User: Here is a nanobody designed against a chemosensory protein from Obtectomera.

Target: MTENNKYLGNIGVLPETLATACGRCNPKQKTIVRKLLLGIRSKSEPRFLELLDKYNPDRSNRDALYAFLVTGA

Starting design: QVQLVESGGGLVQAGGSLRLSCAASGFIFNVVARRWYRQAPGKEREWVAAIDVKTGTTYYADSVKGRFTISRDNAKNTVYLQMNSLKPEDTAVYYCNVLVVPSFGDLETYWGQGTQVTVSA

Here is the predicted structure of the unmutated complex.
């Protein structure tokens, strides 16, 4: 499996993904985004929180983002 | 290996309550969430509730919000699902699972064997 192609294809959509809780993601994108974001949080919660503050500073979709990551829904 | 054992299911009349338990044992690293799903006959398994292990925040499907409560006892490595105001449409096999970020590879999930909940009219 070519992990590099997945990451390169999705770099430009990360701000929208965080702002919408992956609201426009297809199933493959959801899998990639969950793996990426949960991996970041697992390795460094401070870095994960910085990422959220950068792309979701008003916290308008924070609950939906956590629900998306945690529930698998 | 994580092992999950659900218990507390049974037959109850509509309007009644049940409390499900999910005891986890074994070696558990990088647990993200403990979750409840259910599967009614002839339907797909659906998510019901979750608790984020890091933050303790709880989440519920719209169909159970206000009636079900997920909680945990970390000393017993156990999560609970308190189900109140039960309806016949809550009849299903209830499964707990664990969402894990492994050191290598994709996200992993581990499932219990399930416990039957039957709600009679």
């Amino acid at each position: 499996m070519t992990e590099n192609n997945k990451y390169l294809g999705n770099i430009g959509v990360l701000p929208e993904t965080l702002a919408t809780a992956c609201g426009r993601c297809n199933p493959k994108q959801k899998t990639i985004v969950r793996k990426l974001l949960l991996g970041i949080r697992s390795k460094s919660e401070p870095r994960f929180l910085e990422l959220l503050d950068k792309y979701n500073p008003d916290r308008s979709n924070r609950d939906a983002l956590y629900a998306f990551l945690v529930t698998g829904a | 290996q994580v092992q999950l054992v659900e218990s507390g299911g049974g037959l109850v009349q509509a309007g009644g309550s049940l409390r499900l338990s999910c005891a986890a044992s074994g070696f558990i690293f990088n647990v993200v969430a403990r979750r409840w799903y259910r599967q009614a006959p002839g339907k797909e398994r659906e998510w019901v509730a979750a608790i984020d292990v890091k933050t303790g925040t709880t989440y519920y499907a719209d169909s159970v919000k206000g009636r079900f409560t997920i909680s945990r006892d970390n000393a017993k490595n156990t999560v609970y699902l308190q189900m109140n105001s039960l309806k016949p449409e809550d009849t299903a096999v209830y499964y707990c699972n664990v969402l894990v970020v492994p050191s290598f590879g994709d996200l992993e999930t581990y499932w219990g064997q399930g416990t039957q909940v039957t709600v009679s009219a």

How does it sit?

Reply: Numbering each chain sequentially, it lies across two mostly helical stretches of the target, Arg34 to Glu45 and Tyr66 to Ala73. The binder's Val32, Val101 and Leu107 gather around target Leu38, while its Arg35, Tyr37, Trp47 and Tyr59 meet the region around target Thr71. Binder Asp52 and Asp106 form salt bridges with target Arg41 and Lys35, respectively. Every structure and effect here is computed, with none measured.

User: What does the first trial do, with leucine in place of Ala33 and methionine in place of Arg35?

Reply: Ala33 touches target Val70, and the binder's Arg35 hydrogen-bonds to the backbone of target Val70 and Thr71. The pair is computed to be strongly unfavorable, leaving no reliable pose. Methionine cannot donate those bonds, and leucine may crowd the site.

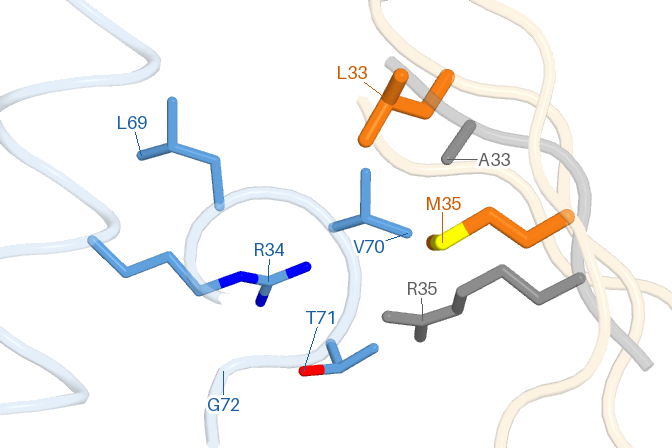
Leu33 and Met35 near target Val70 and Thr71, with old side chains gray, new ones orange and target residues blue. Each close-up shows one of several predicted models, with close polar atoms joined by dashes; a bond that most other predictions lack is treated as absent in the text.

User: And asparagine in place of Asp52, with leucine in place of Tyr59?

Reply: Asp52 pairs with target Arg41, while Tyr59 covers target Tyr66, Ala67, Val70 and Thr71. Predicted affinity decreases sharply, and the binder's placement becomes uncertain. Losing the charge, the broad ring or both could explain it.

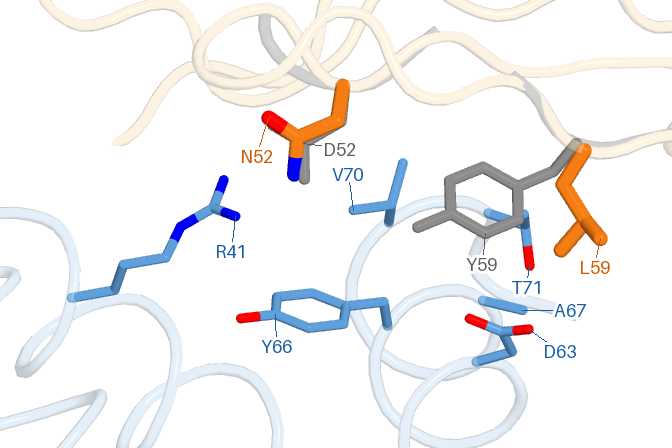
Asn52 and Leu59, overlaid on the parent's pose, near target Arg41, Tyr66 and Val70.

User: What about tyrosine in place of both Val32 and Lys54?

Reply: Val32 rests on target Leu38, and Lys54 lies along target Arg41 and Glu45. This variant ranks far worse, with no dependable binding arrangement. The rings may be too bulky here.

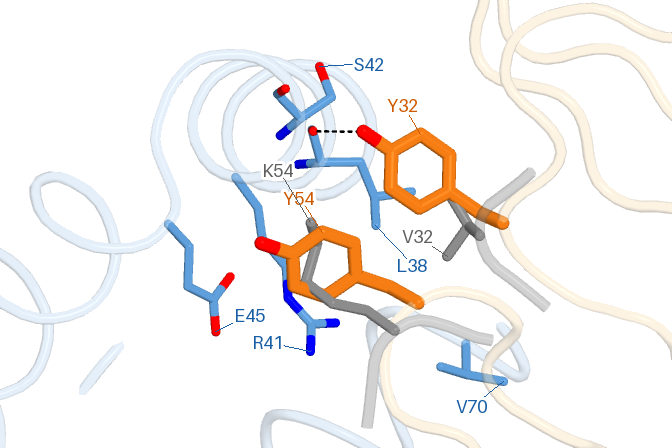
Tyr32 and Tyr54 near target Leu38, Arg41 and Glu45.

User: Glutamate in place of Asn30, and methionine in place of Tyr59?

Reply: Asn30 grazes target Ser42, and Tyr59 spans the patch from target Tyr66 to Thr71. The predicted effect is negative. Glu30 settles against Ser42, but Met59 keeps only Ala67 and Val70, and binder Arg35 loses Thr71. A narrow chain probably covers this patch less well than a ring.

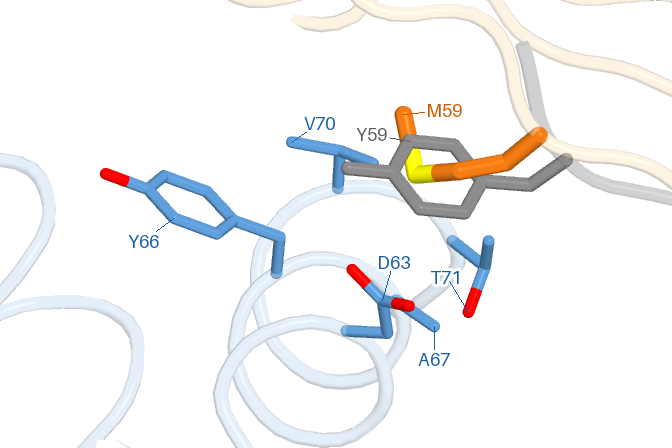
Met59 near target Tyr66, Ala67, Val70 and Thr71.

User: How about lysine in place of Tyr59 and asparagine in place of Leu107?

Reply: Tyr59 covers that same patch, and Leu107 nestles against target Arg34, Lys35 and Leu38. The pair is predicted to weaken binding greatly, and no trustworthy pose emerges. Both substitutions put polar groups where there was nonpolar packing, a likely cost.

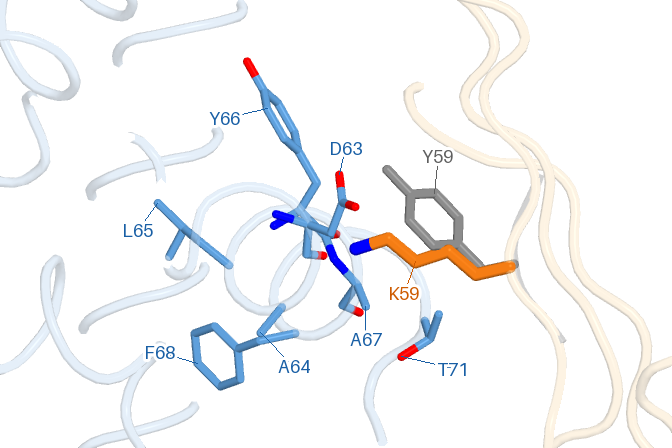
Lys59, overlaid on the parent's pose, near target Tyr66, Ala67 and Thr71.

User: What happens with methionine in place of Lys54 and tryptophan in place of Leu99?

Reply: Lys54 lies against target Arg41 and Glu45, and Leu99 touches only target Val70. Predicted affinity increases, and this becomes the parent. Met54 keeps the same neighbors, while Trp99 reaches target Arg34, Leu38, Val70, Thr71 and Gly72. The backbone of binder Gly105 gains a hydrogen bond to target Lys35, though binder Arg35 loses its bond to Val70 and binder Tyr37 its bond to Thr71. The large ring plausibly helps by bridging both target stretches, but methionine may contribute too.

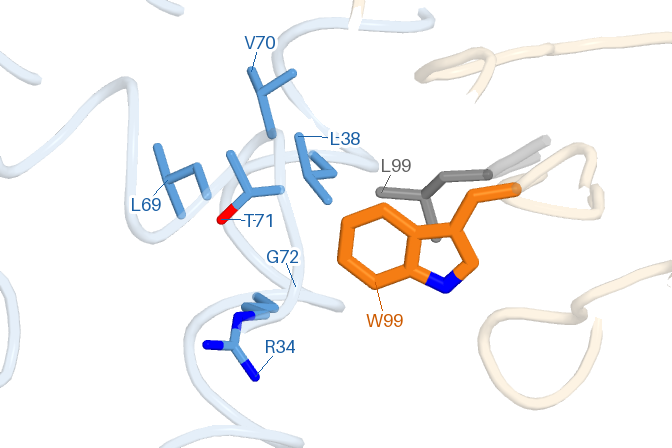
Trp99 among target Arg34, Leu38, Val70, Thr71 and Gly72.

User: Glycine in place of Val101, with valine in place of Gly105?

Reply: Val101 contacts target Leu38, and Gly105 makes that backbone bond to target Lys35. The predicted effect is strongly negative, with no reliable pose. Glycine removes a packing side chain, while valine may restrict the shape of CDR3.

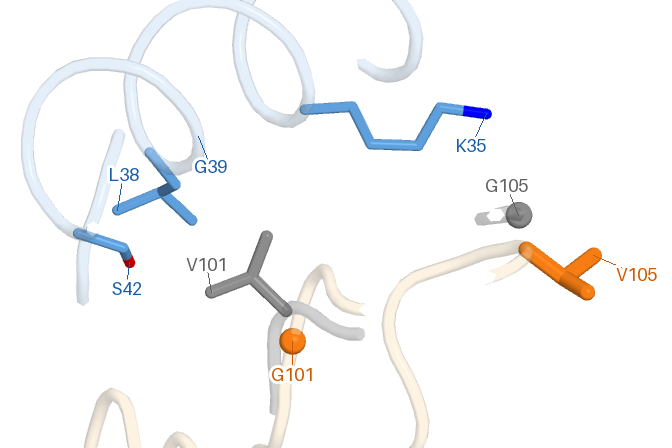
Gly101 and Val105 near target Lys35 and Leu38.

User: And threonine in place of Trp99, with glutamate in place of Gly105?

Reply: Trp99 bridges the target stretches, and Gly105 bonds to target Lys35. The design ranks much worse. Glu105 keeps the backbone bond and touches target Tyr7, but Thr99 makes no lasting contact. Threonine is probably too short to fill the ring's space.

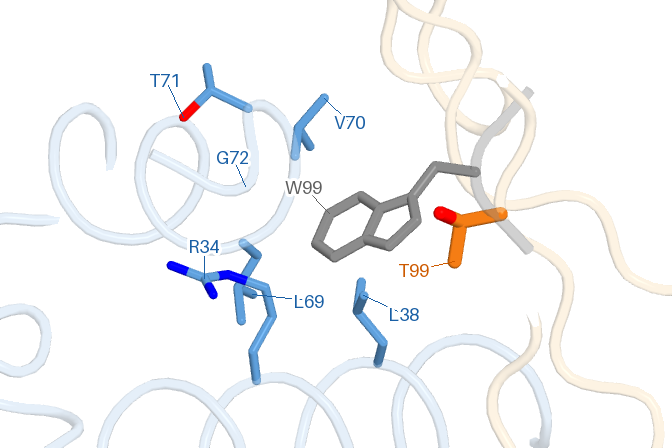
Thr99 with target Arg34, Leu38 and Val70.

User: What about glutamine in place of Asn30 and leucine in place of Val101?

Reply: In this parent, Asn30 hydrogen-bonds to target Ser42, and Val101 touches target Leu38. These substitutions are computed to be highly unfavorable. Gln30 only brushes Ser42. Leu101 still meets Leu38, but binder Trp99 loses it, and binder Leu107 loses target Lys35. The longer side chain may disturb its neighbors' packing.

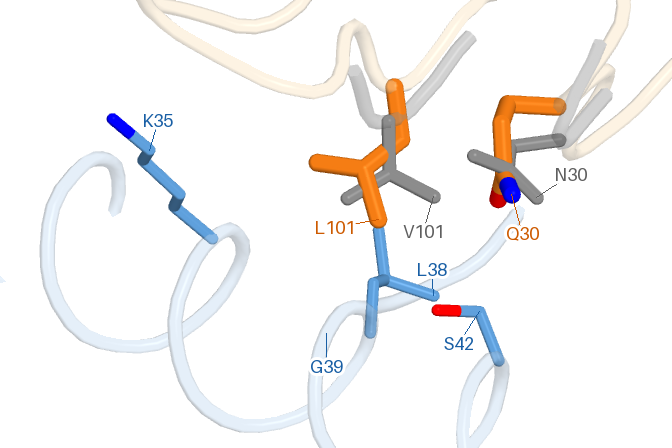
Gln30 and Leu101 near target Leu38 and Ser42.

User: Isoleucine in place of Asp52, and valine in place of Tyr59?

Reply: Asp52 holds target Arg41, and Tyr59 lies over target Ala67, Val70 and Thr71. Predicted affinity decreases steeply, and the pose is no longer dependable. As in the second trial, the salt bridge and ring disappear together, so their costs cannot be separated.

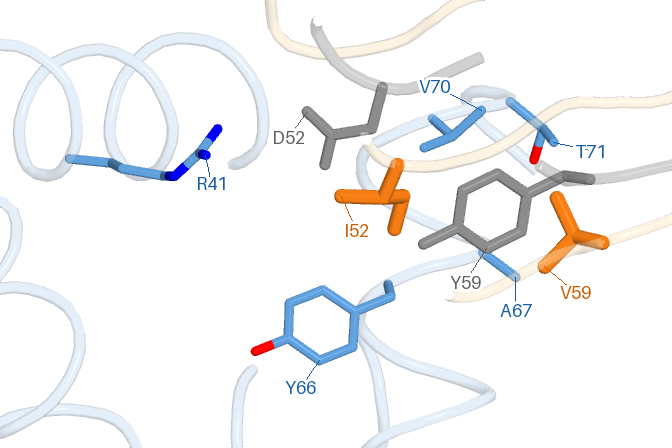
Ile52 and Val59 near target Arg41, Ala67 and Val70.

User: How does lysine in place of the binder's Arg35 fare, with valine in place of Leu107?

Reply: Arg35 bonds to the backbone of target Thr71, and Leu107 contacts target Arg34, Lys35 and Leu38. The variant ranks worse. The new lysine bonds to the backbone of target Val70 and Thr71, and binder Phe104 picks up target Leu36, Gly39 and Ile40. However, Val107 keeps only target Lys35, and binder Trp99 loses Val70. Since lysine preserves the hydrogen bonding, valine's shorter reach is the likelier cost.

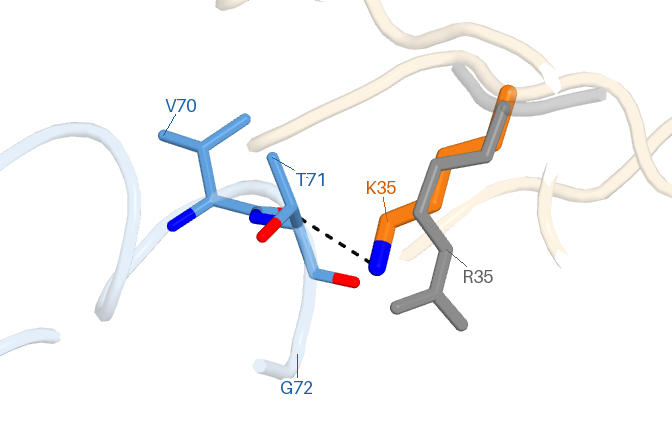
Lysine at binder position 35 near target Val70, Thr71 and Gly72.

User: Tyrosine in place of Val101, with glutamine in place of Gly105?

Reply: Val101 sits on target Leu38, and Gly105 bonds to target Lys35. The predicted effect is negative and large. Tyr101 trades Leu38 for target Lys35 and Gly39, bonding to the Lys35 backbone, while Gln105 hardly reaches Lys35. Binder Trp99 also loses target Thr71. The added bulk may shift the loop.

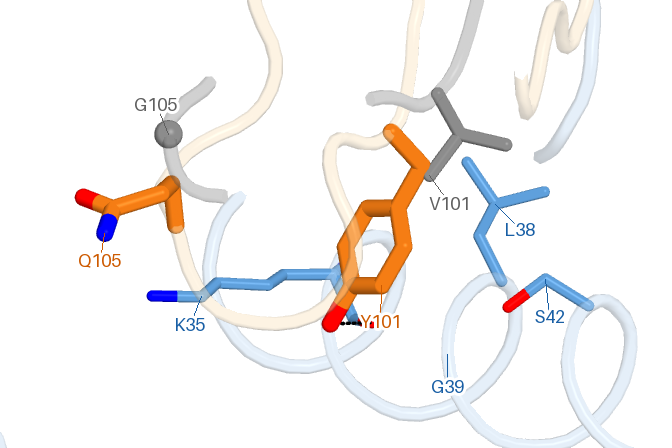
Tyr101 and Gln105 near target Lys35, Leu38 and Gly39.

User: What about glutamate in place of Phe29 and alanine in place of Ser103?

Reply: Neither original residue touches the target consistently. The pair is computed to be favorable and is carried into the new parent. Neither replacement makes steady contact either, and binder Ala50 loses target Thr71, so the contacts do not explain the gain.

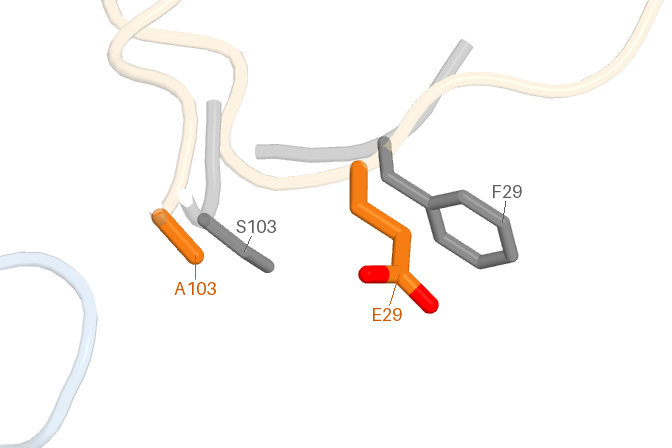
Glu29 and Ala103, with no target residue close enough to draw.

User: And alanine in place of the binder's Arg35, with leucine in place of Met54?

Reply: Arg35 bonds to the backbone of target Thr71, and Met54 lies along target Arg41 and Glu45. This is predicted to weaken binding severely, leaving the placement unresolved. Like methionine at binder position 35, alanine has no side-chain hydrogen-bond donor, though branched leucine could also fit poorly.

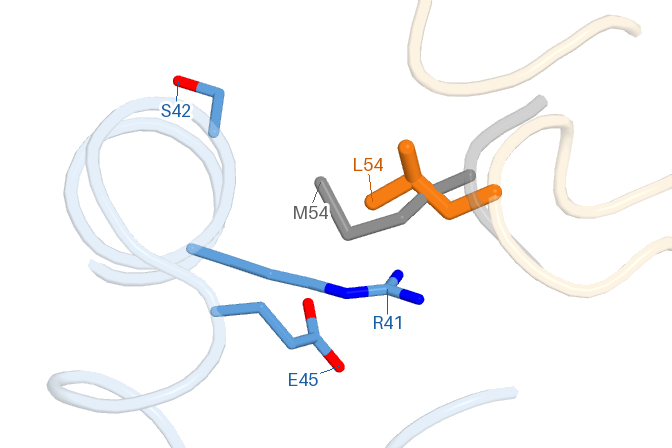
Leu54 near target Arg41, Ser42 and Glu45.

User: Serine in place of Gly105, and alanine in place of Leu107?

Reply: Gly105 bonds to target Lys35, and Leu107 now contacts target Arg34 and Lys35. The result ranks far below the parent. Ser105 retains the backbone bond, but Ala107 has no stable contact. That again suggests position 107 needs leucine's reach, although serine may also strain the loop.

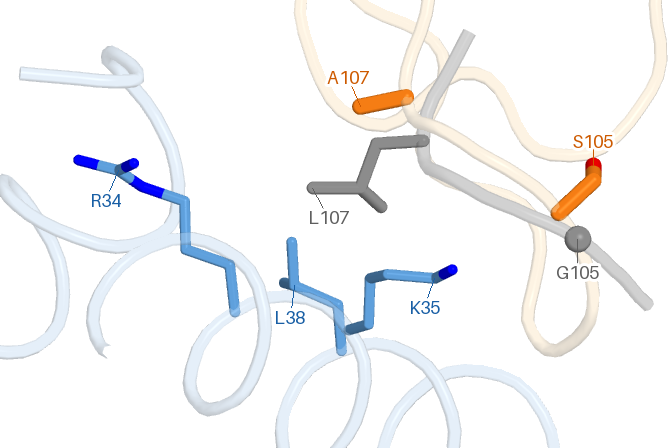
Ser105 and Ala107 near target Arg34, Lys35 and Leu38.

User: What about lysine in place of Met54 and phenylalanine in place of Trp99?

Reply: Met54 touches target Arg41 and Glu45, while Trp99 meets target Arg34, Leu38 and Leu69 through Gly72. Predicted affinity decreases. Lys54 keeps only Arg41 and Phe99 only Leu38, although binder Tyr37 regains its bond to target Thr71. The smaller ring seems unable to span both stretches.

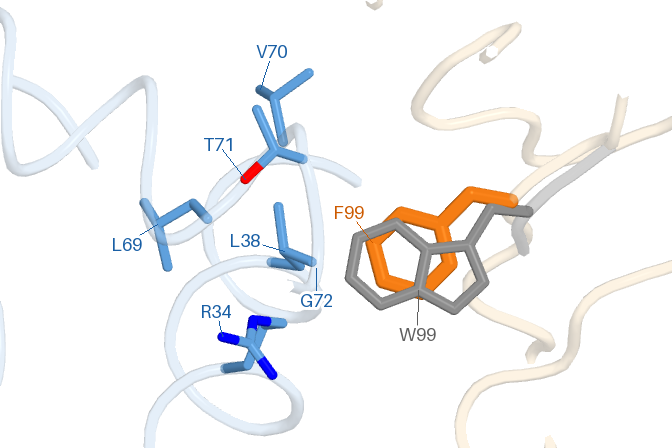
Phe99 with target Arg34, Leu38 and Val70.

User: Alanine in place of both Val53 and Pro102?

Reply: Both lack steady contact with the target. The pair is predicted to strengthen binding and joins the parent. The alanines make no lasting contact themselves, but binder Val101 now also reaches target Ser42. Removing the neighboring proline may let CDR3 settle differently, though either substitution could be responsible.

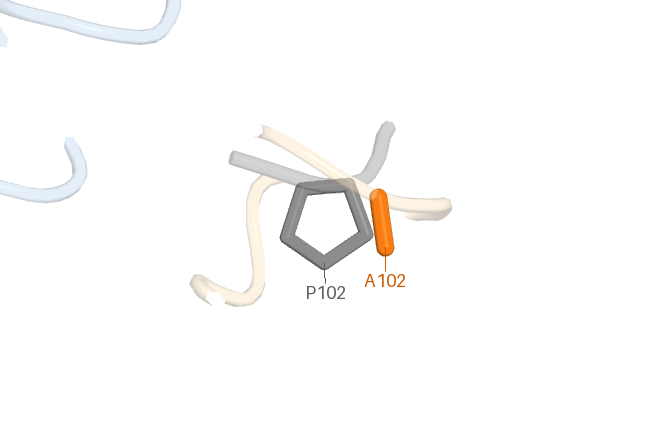
Ala102, with no target residue near enough to draw.

User: And lysine in place of Met54, with leucine in place of Trp99?

Reply: Met54 lies on target Arg41 and Glu45, and Trp99 links target Arg34 and Leu38 to Val70, Thr71 and Gly72. Restoring the starting residues is computed to be unfavorable. Lys54 touches only Arg41, and Leu99 merely skims target Leu38, Leu69 and Val70. Binder Arg35 and Tyr37 recover their bonds to the target backbone, which apparently cannot make up for the lost packing.

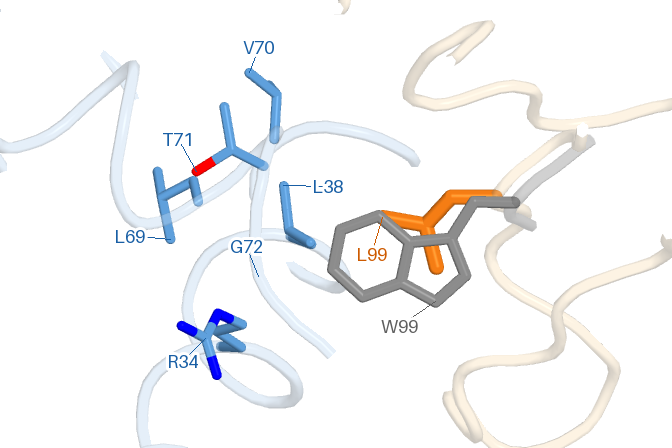
Leu99 with target Leu38, Leu69 and Val70.

User: How about asparagine in place of Tyr59 and tyrosine in place of Phe104?

Reply: Tyr59 covers target Ala67, Val70 and Thr71, while Phe104 has no consistent partner. Predicted affinity decreases greatly. Tyr104 stays out of steady contact, and Asn59 keeps only Ala67. Binder Arg35 shifts its bond from target Thr71 to Gly72, and binder Trp99 loses Thr71. Losing the ring at position 59 is the likelier cause.

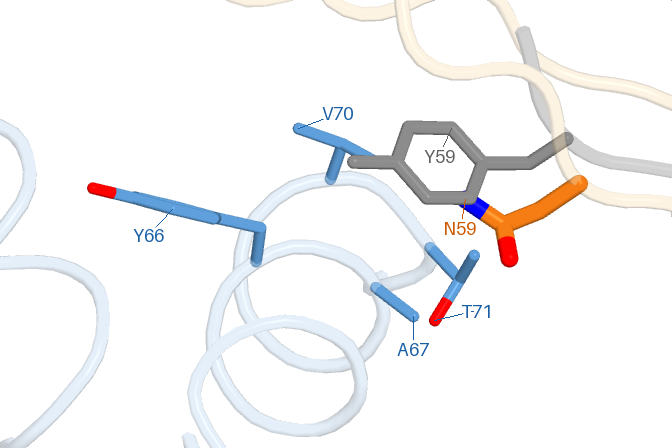
Asn59 near target Ala67, Val70 and Thr71.

User: Which design ranks best overall?

Reply: It is the parent carrying Glu29, Ala53, Met54, Trp99, Ala102 and Ala103. It ranks far better than the start, and its interface is predicted with confidence.

Final design: QVQLVESGGGLVQAGGSLRLSCAASGFIENVVARRWYRQAPGKEREWVAAIDAMTGTTYYADSVKGRFTISRDNAKNTVYLQMNSLKPEDTAVYYCNVWVVAAFGDLETYWGQGTQVTVSA

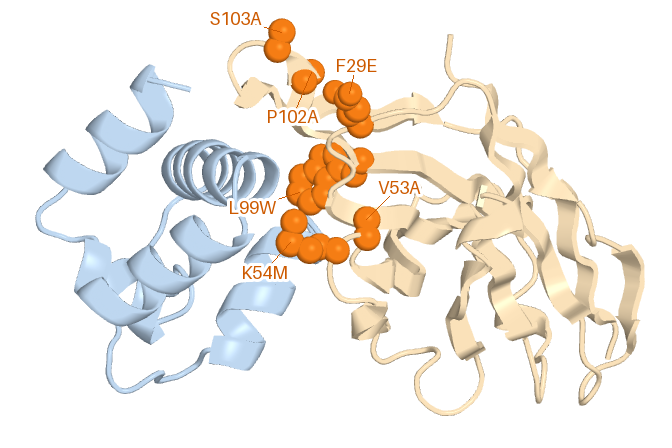
The final complex, with the target pale blue, the binder pale orange and side chains that differ from the start as orange spheres.

User: So what does this target want from a binder?

Reply: Every trial combines substitutions, so individual preferences are inferred. The predictions favor tryptophan at binder position 99, joining the target's Arg34 and Leu38 to its Val70 through Gly72, together with methionine at 54 along target Arg41 and Glu45. They also favor tyrosine at 59 over target Ala67, Val70 and Thr71, compact valines at 32 and 101 against target Leu38, and leucine at 107 beside target Arg34 and Lys35.

For polar contacts, they favor a long hydrogen-bond donor such as arginine at binder position 35, aimed at the target's Thr71 backbone, and aspartate at 52 opposite target Arg41. Binder Asp106, paired with target Lys35, and binder Trp47, against target Thr71 and Ala73, remain in the interface but are untested.

The predictions argue against shrinking binder position 99 or 107, removing the ring at 59 or the charge at 52, putting a nonpolar residue at 35, and replacing Val101 or Gly105.